A tryptophan on a β-strand lay at the heart of the binding site, offering a broad aromatic surface among charged and polar neighbours. It belonged to the target, the [ribosomal protein bS18]-alanine N-acetyltransferase of Cyanophyceae, which was paired with a helical minibinder of 90 residues. All structures here were computed, and every effect on binding came from a calculated assessment of the interface, not from an experiment.

Target sequence: MSLTTIKLQPLTEKHLSEVIELDQICFGGLWSLDGYKREIESPNSTLLIITTDIKNEEKIIGLGCFWAIVEEAHVTILAIHPDFQRQGLGKMLLEELLTQAKEKGLERATLEVSEHNQSAIALYEKFGFALAGRRKKYYQATGADALIFWKKLT

Starting binder sequence: MSEFIEEVKEGRKSGGKGYVMAVKRFIRDVAIIVIEYEKREEVLKKYGVDLDNLKDALEFLKELRKEFGDELPEIDRVIEYVERLIKKQQ

Structure prediction before any mutation:
């Protein structure tokens, strides 16, 4: 079955039920339905989804978000459905988020990533992010630290 | 503004990622209000913000700066905007 119809588009209200499902799969419930509605309407939240057609149904397989805080882009979500990982979709999503942050005139991008997530760390380093810090026990469920990365956009 | 502060205090109970995200959201949302006000004065009415709300937000921002100032240096910038707006309303 083909994944040739990859689309990258804004999250809108018609997508809410499916994005909640992806959020549950990827995070166990990071944001509520009302949380996503709030972010769709926020001028300083950029929410993107990756969709593909599976048996003639559009399916959400990726979710990305950054928050603009003054001059900083904080990448708050970068998630690919587990069944679609390691196909370059994370790279595609991150690239578009950073492009849009640049177009908004933001000066720096930053994110947190689990110290154990070597594939994500490698991706961020390839995009020119540099290690800037560590927040201990950031991930409550596992006790893992977050590594704090940042990248100059200007 | 009081609802935004309560979100952070709820996140503080759990700590970790949820707390940090609540802090970032608070800073973002206060920044939206105070920066947009400089462009259009009716913004305070739109968000239901008065002088007491701004003073509460300022005190909470200073508290957050003690904990996150190194990680989130934009807090200083938002404090400057809030202080300027409070002075203008007096």
């Amino acid at each position: 079955m083909s994944l040739t119809t990859i689309k990258l588009q804004p999250l809108t209200e018609k997508h809410l039920s499916e994005v909640i499902e992806l959020d549950q799969i990827c995070f166990g419930g990071l944001w509520s339905l009302d949380g996503y509605k709030r972010e769709i309407e926020s001028p300083n939240s950029t929410l993107l989804i990756i969709t593909t057609d599976i048996k003639n149904e559009e399916k959400i397989i990726g979710l990305g978000c950054f928050w603009a805080i003054v001059e900083e882009a904080h990448v708050t979500i970068l998630a690919i459905h587990p069944d679609f990982q390691r196909q370059g979709l994370g790279k595609m999503l991150l690239e578009e988020l950073l492009t849009q942050a640049k177009e908004k005139g933001l000066e720096r991008a930053t994110l947190e990533v689990s110290e154990h997530n070597q594939s994500a760390i490698a991706l961020y380093e390839k995009f020119g992010f540099a290690l800037a810090g560590r927040r201990k026990k950031y991930y409550q469920a596992t006790g893992a630290d977050a590594l704090i990365f940042w990248k100059k956009l200007t | 503004m009081s609802e935004f502060i309560e979100e952070v205090k709820e996140g503080r109970k759990s700590g970790g990622k949820g707390y940090v995200m609540a802090v970032k959201r608070f800073i973002r949302d206060v920044a939206i209000i105070v920066i947009e006000y400089e462009k259009r004065e009716e913004v305070l009415k739109k968000y239901g913000v008065d002088l007491d709300n701004l003073k509460d937000a300022l005190e909470f921002l200073k508290e957050l700066r003690k904990e996150f100032g190194d990680e989130l240096p934009e807090i200083d910038r938002v404090i400057e905007y809030v202080e300027r707006l409070i002075k203008k309303q007096q």

The binder's second helix ran across this tryptophan, W67, touching it with M21, K24, R25 and R28. Binder K24 also formed a salt bridge with target E112, while R25 and R28 paired with target E39. The fourth helix approached target R135, and the fifth met the loop around target V70. Each trial made one or more swaps in the baseline, the best design up to that point, which was initially the starting binder.

## Trial 1: position 72

Swapping L to Y at position 72 left the ranking about the same. The leucine, in a binder loop, had only grazed target H74, whereas the tyrosine packed against it and hydrogen-bonded to target E112. Binder V20 meanwhile lost contact with target R135, and the swap was not kept.

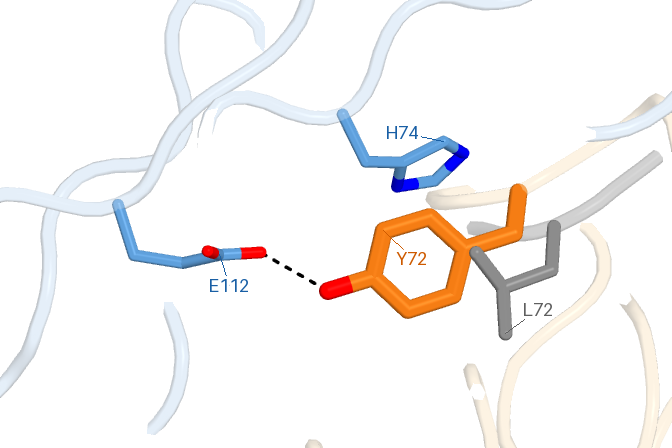
L to Y at position 72 beside target H74 and E112, with the old side chain in gray, the new one in orange and target residues in blue. Only one of the repeated predictions is pictured each time, with dashes for its possible hydrogen bonds; the description keeps to bonds found in a majority of the models.

## Trial 2: position 15

The predicted effect of G to S at position 15 was neutral. Both residues merely brushed target Q140 from a binder loop, so the added hydroxyl found no steady partner on the target.

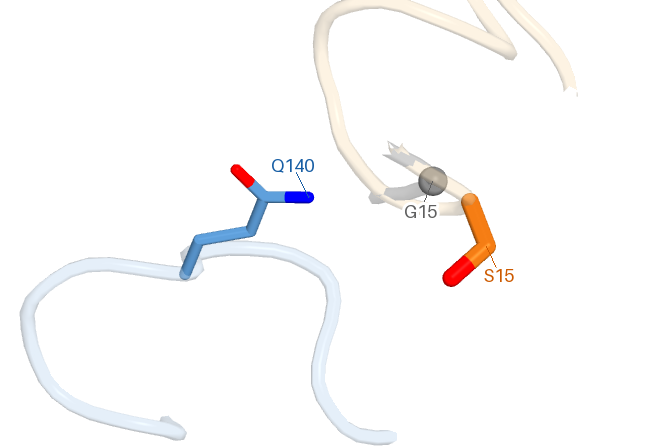
G to S at position 15, near target Q140.

## Trial 3: position 77

With R to W at position 77, the modelled interface deteriorated sharply. The tryptophan packed against target V70 from the fifth helix, as the arginine had, while binder E67 lost its salt bridge to target R135. A rigid, uncharged ring may suit this spot less than a flexible cation, given the acidic target residues beside V70, but the contacts did not fully explain the loss.

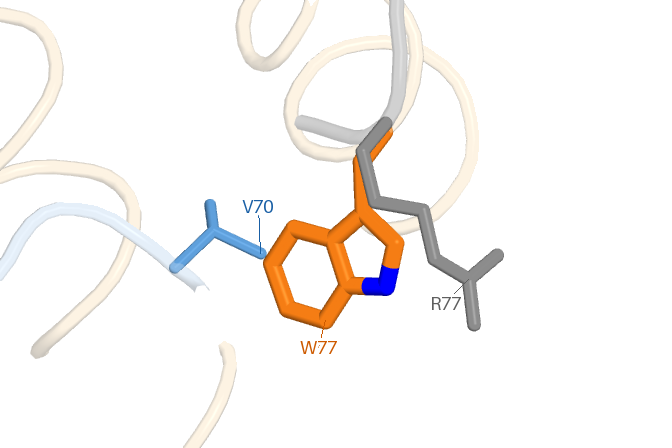
R to W at position 77, with target V70.

## Trial 4: positions 17, 20 and 21

Together, K to R at position 17, V to L at position 20 and M to E at position 21 were expected to reduce affinity. Binder R17 reached target L30 and the backbone of T76 but lacked the lysine's backbone hydrogen bond to Y138. Binder L20 touched target E112 in place of R135. At position 21, packing against target W31 and W67 gave way to a hydrogen bond with W31. Putting a charge into this aromatic patch was plausibly costly, although no swap was tested alone.

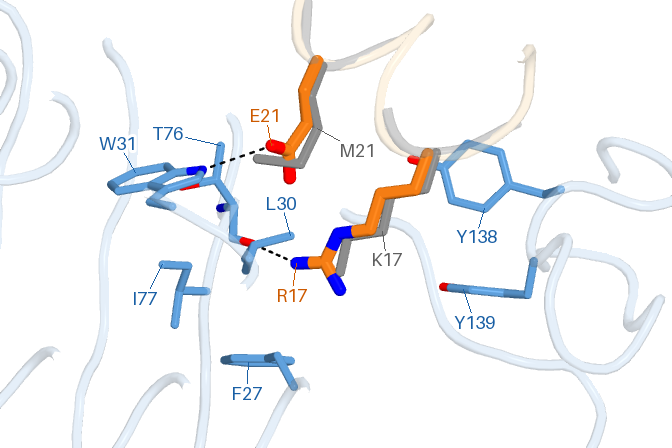
K to R at position 17 and M to E at position 21, among target residues including L30, W31, T76 and Y138.

## Trial 5: positions 7, 14 and 20

A design combining E to L at position 7, S to E at position 14 and V to Q at position 20 ranked far lower. The first-helix salt bridge to target R38 disappeared, while binder E14 preserved the backbone hydrogen bond to target Q140. Binder Q20 still lay against target Y138 but hydrogen-bonded to R135 instead of packing on it. The trial could not show which change mattered most.

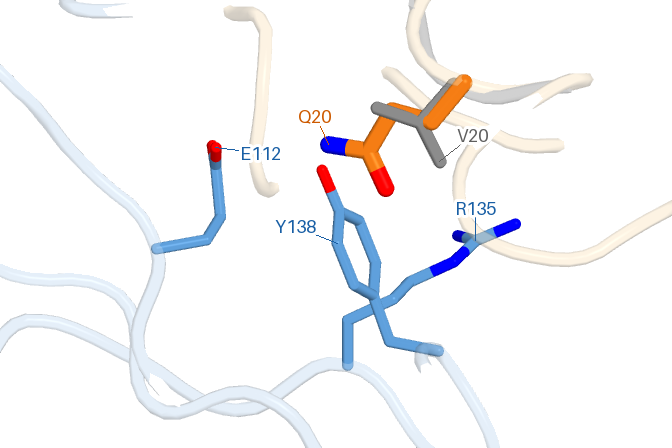
V to Q at position 20, with target E112, R135 and Y138.

## Trial 6: positions 14, 71 and 77

The predicted effect was strongly negative for S to M at position 14, E to N at position 71 and R to H at position 77. Binder M14 and H77 made no lasting contact, giving up target Q140 and V70 respectively. Binder N71 replaced a salt bridge to target R135 with packing and hydrogen bonds involving the backbone, at R135 and K136. Binder E67 and F68 also left R135, and binder E74 left V70, suggesting a general loosening of the fourth and fifth helices from the target.

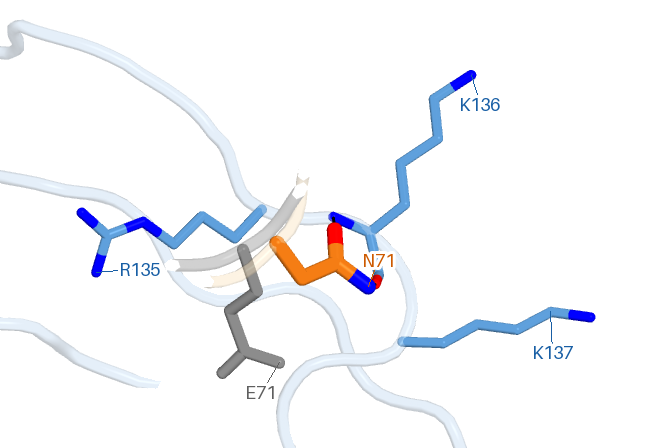
E to N at position 71 near target R135, K136 and K137, with the old binder superimposed on the new pose.

## Trial 7: position 24

The single swap K to R at position 24 was expected to reduce affinity greatly. Arginine retained the lysine's contacts with target W67, H74 and E112. The losses came elsewhere: binder I27, E67 and E74 parted from target I69, R135 and V70, respectively. The bulkier guanidinium group may have nudged the binder out of place, which would explain why conserving the charge was not enough.

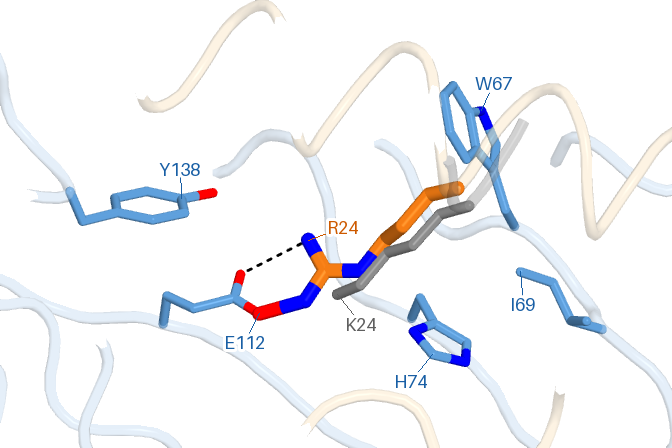
K to R at position 24, surrounded by target W67, I69, H74, E112 and Y138.

## Trial 8: positions 4, 7 and 67

The modelled interface held steady after F to I at position 4, E to V at position 7 and E to Q at position 67. Position 4 had no stable target contact in either form. The other swaps removed salt bridges to target R38 and R135, and binder F68 also lost its packing on R135. These bridges apparently contributed little, perhaps because water competes well for exposed charges. The baseline stayed as it was.

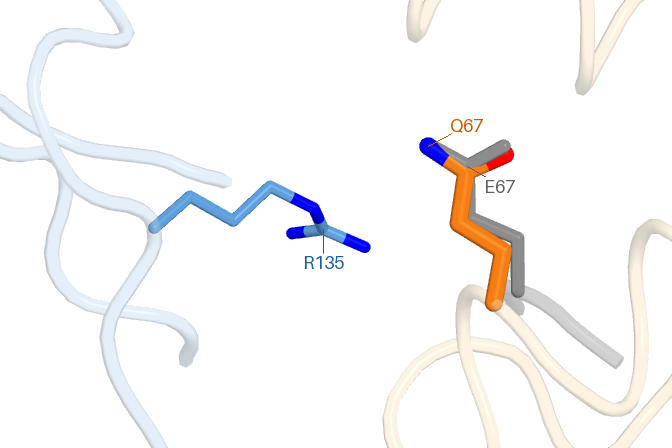
E to Q at position 67, near target R135.

## Trial 9: positions 24, 28 and 74

Combining K to R at position 24, R to S at position 28 and E to G at position 74 caused a severe deterioration of the modelled interface. Binder S28 still touched target N44 and I69, but the arginine's salt bridge to E39 and packing on W67 were gone. Binder G74 offered only a backbone hydrogen bond to target E72, and binder M21 slipped off W67. Since R24 alone had already ranked far lower, the cost of the two shortened side chains remained uncertain.

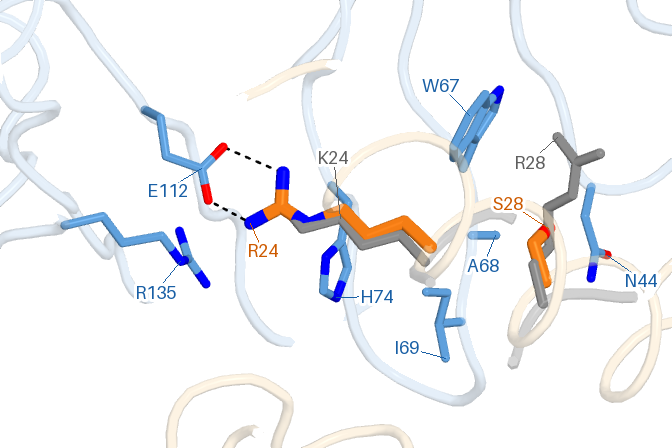
K to R at position 24 and R to S at position 28, with target residues including N44, W67, H74 and E112.

## Trial 10: position 74

The design with E to I at position 74 ranked far higher and became the baseline. The glutamate, on the fifth helix, had packed against target I69, V70 and E72, holding its negative charge close to that of E72. Isoleucine covered the same residues without the charge, although a hydrogen bond to target H74 was lost, as was binder I27's contact with I69. Relief of repulsion and a better match to the nonpolar I69 and V70 probably outweighed those losses.

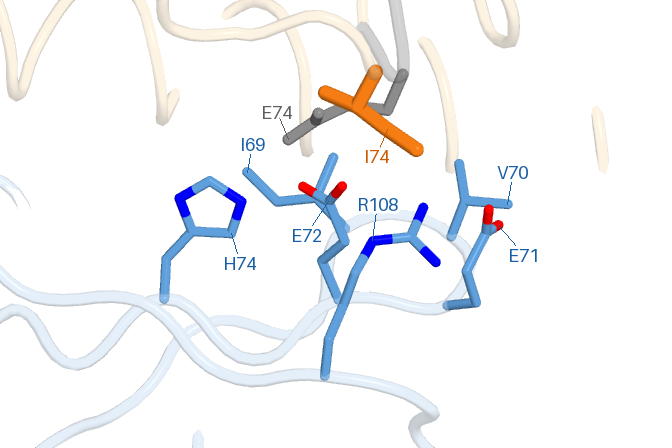
E to I at position 74, with target residues including I69, V70, E72 and H74.

## Trial 11: position 71

Reversing a charge with E to K at position 71 had no clear predicted effect. The salt bridge to target R135 became a backbone hydrogen bond, and packing on target I148 persisted. Binder E67 and F68 also released R135, further suggesting that the fourth helix's hold on this arginine was dispensable. The swap was not adopted.

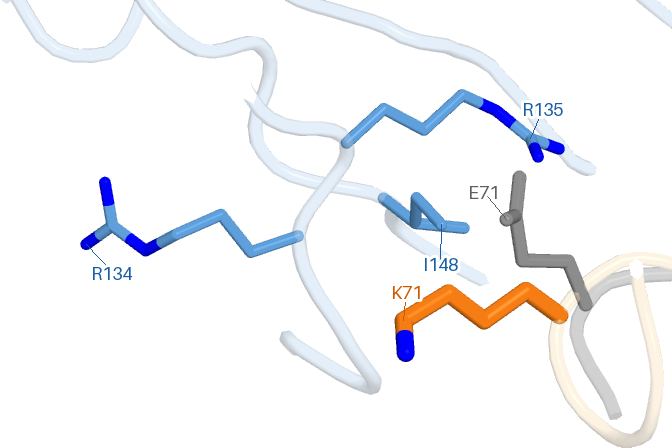
E to K at position 71, beside target R134, R135 and I148.

## Trial 12: position 32

Expected affinity was essentially unchanged by I to H at position 32. In the baseline, this second-helix isoleucine rested on target N44. Histidine added a hydrogen bond to N44 and packing against P43, contacts suited to a partly polar loop but insufficient to displace the baseline.

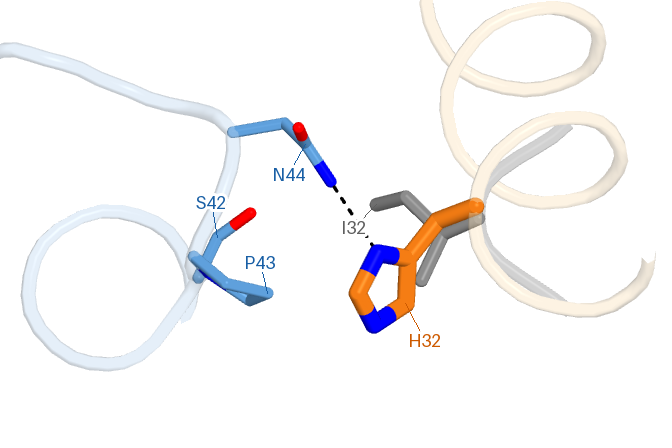
I to H at position 32, next to target S42, P43 and N44.

## Trial 13: positions 7, 68 and 71

With E to L at position 7, F to L at position 68 and E to D at position 71, the design ranked level with the baseline, which was retained. Neither leucine held on to the target, and binder D71 made a backbone hydrogen bond to target R135 in place of a salt bridge. Binder I27 and R77 regained packing on target I69 and V70, possibly in compensation. The tolerance of L7 here hinted that the other swaps had caused the drop in trial 5.

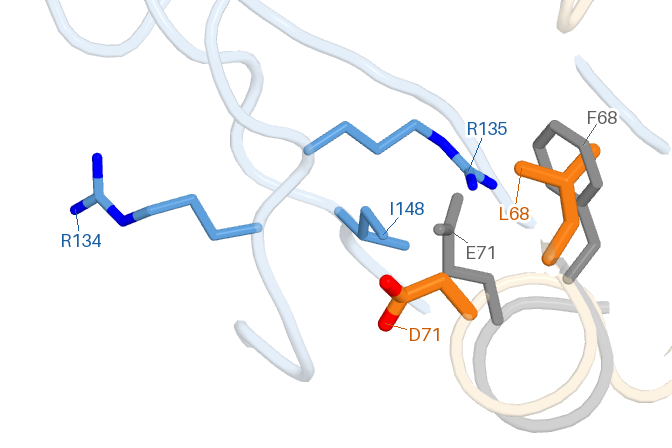
E to D at position 71 and F to L at position 68, near target R134, R135 and I148.

## Trial 14: position 19

For Y to K at position 19, the predicted effect was negative. The tyrosine had only skimmed target R135, and the lysine made no steady contact. Binder E67 and F68 lost R135 and binder E71 lost target I148, but similar losses had been tolerated before. The ring may instead have supported the binder's own fold, which the interface contacts could not confirm.

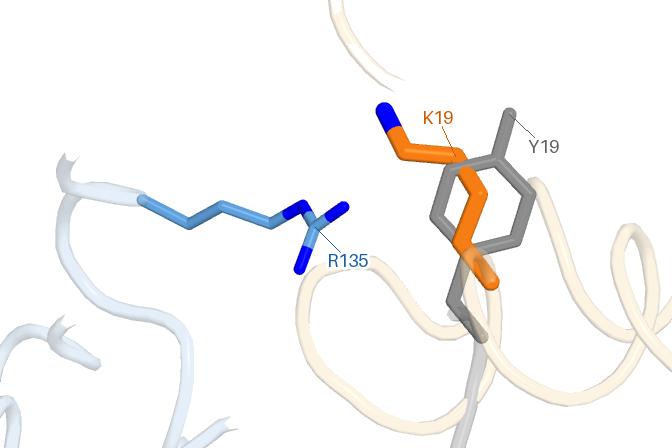
Y to K at position 19, with target R135.

## Trial 15: position 25

The modelled interface neither improved nor deteriorated appreciably with R to Y at position 25, and the swap was dropped. Tyrosine kept the packing on target W67. It gave up a salt bridge to target E39 but also removed a positive charge near R38, changes that may have cancelled. Binder E7 lost its bridge to R38 as well.

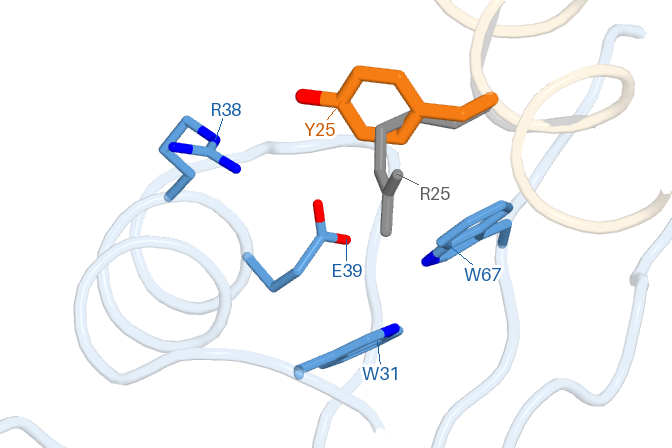
R to Y at position 25, among target W31, R38, E39 and W67.

## Trial 16: positions 32, 37 and 43

The combination of I to H at position 32, Y to G at position 37 and V to A at position 43 was expected to enhance affinity, and all three entered the baseline. Binder H32 again packed on target P43 and N44 and hydrogen-bonded to N44. Positions 37 and 43, in the second and third helices, had no steady target contact before or after. Because H32 alone had been neutral, the smaller side chains may have helped indirectly, but the contacts did not reveal how.

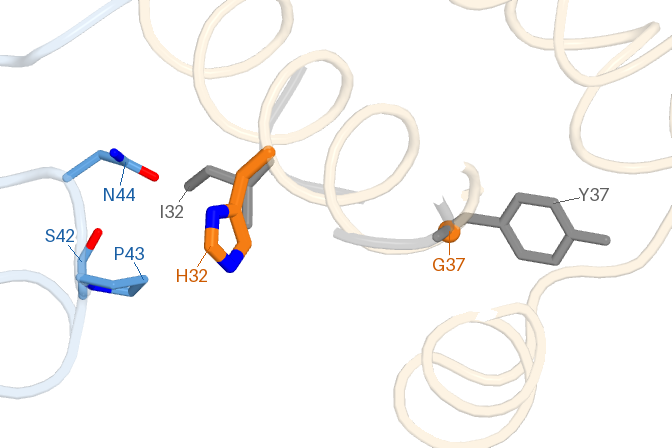
I to H at position 32 and Y to G at position 37, with target S42, P43 and N44.

## Trial 17: position 78

Swapping V to I at position 78 barely moved the ranking. The longer side chain turned a glancing contact with target V70 into packing, and binder I27 returned to target I69. This extra nonpolar contact brought no clear predicted benefit and was not carried forward.

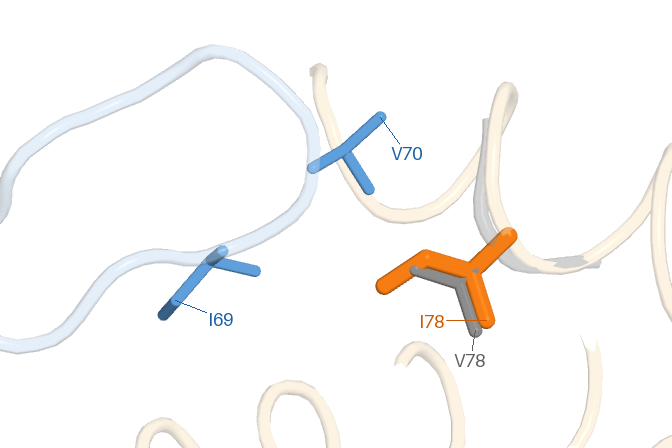
V to I at position 78, beside target I69 and V70.

## Trial 18: position 20

The predicted effect of V to F at position 20 was negligible. The ring kept the valine's contacts with target R135 and Y138 and extended to E112. Binder K17 gained packing on target Y139, while binder E71 lost packing on R135. The site seemed to accommodate a larger nonpolar group without rewarding it, and valine stayed.

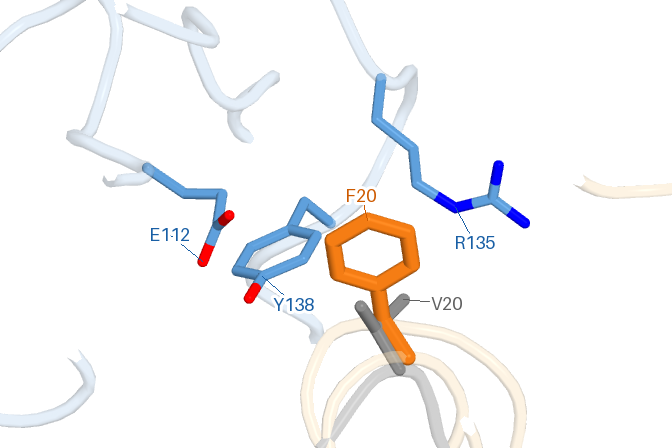
V to F at position 20, with target E112, R135 and Y138.

## The resulting design and the target's preferences

The best design came from trial 16 and carried I74, H32, G37 and A43. It ranked far higher than the starting binder, and its interface was predicted with confidence.

Final binder sequence: MSEFIEEVKEGRKSGGKGYVMAVKRFIRDVAHIVIEGEKREEALKKYGVDLDNLKDALEFLKELRKEFGDELPIIDRVIEYVERLIKKQQ

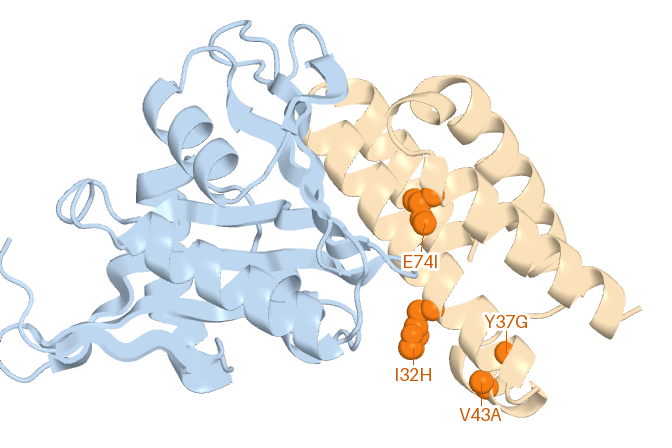
The whole final complex, with the target in pale blue, the binder in pale orange and side chains that differ from the start as orange spheres.

The predictions favored a second helix laid across target W67. Binder position 24 called for lysine, reaching target H74 and E112, and even arginine was a poor substitute. The best design also kept M21 against target W31 and W67, R28 against E39 and W67, and K17 along Y138, although these were changed only in combinations. Position 20 accepted nonpolar valine or phenylalanine, and position 25 arginine or tyrosine.

The clearest predicted gain came from isoleucine at binder position 74, against target I69 and V70, where an acid beside target E72 was best avoided. Arginine was preferred at position 77 and formed a salt bridge with target E71 in the final model. Histidine at position 32 was favored only together with small residues at 37 and 43. The predictions argued against tryptophan at 77, lysine at 19 and, less certainly, an acid at 21, while placing little value on the salt bridges from binder positions 7, 67 and 71.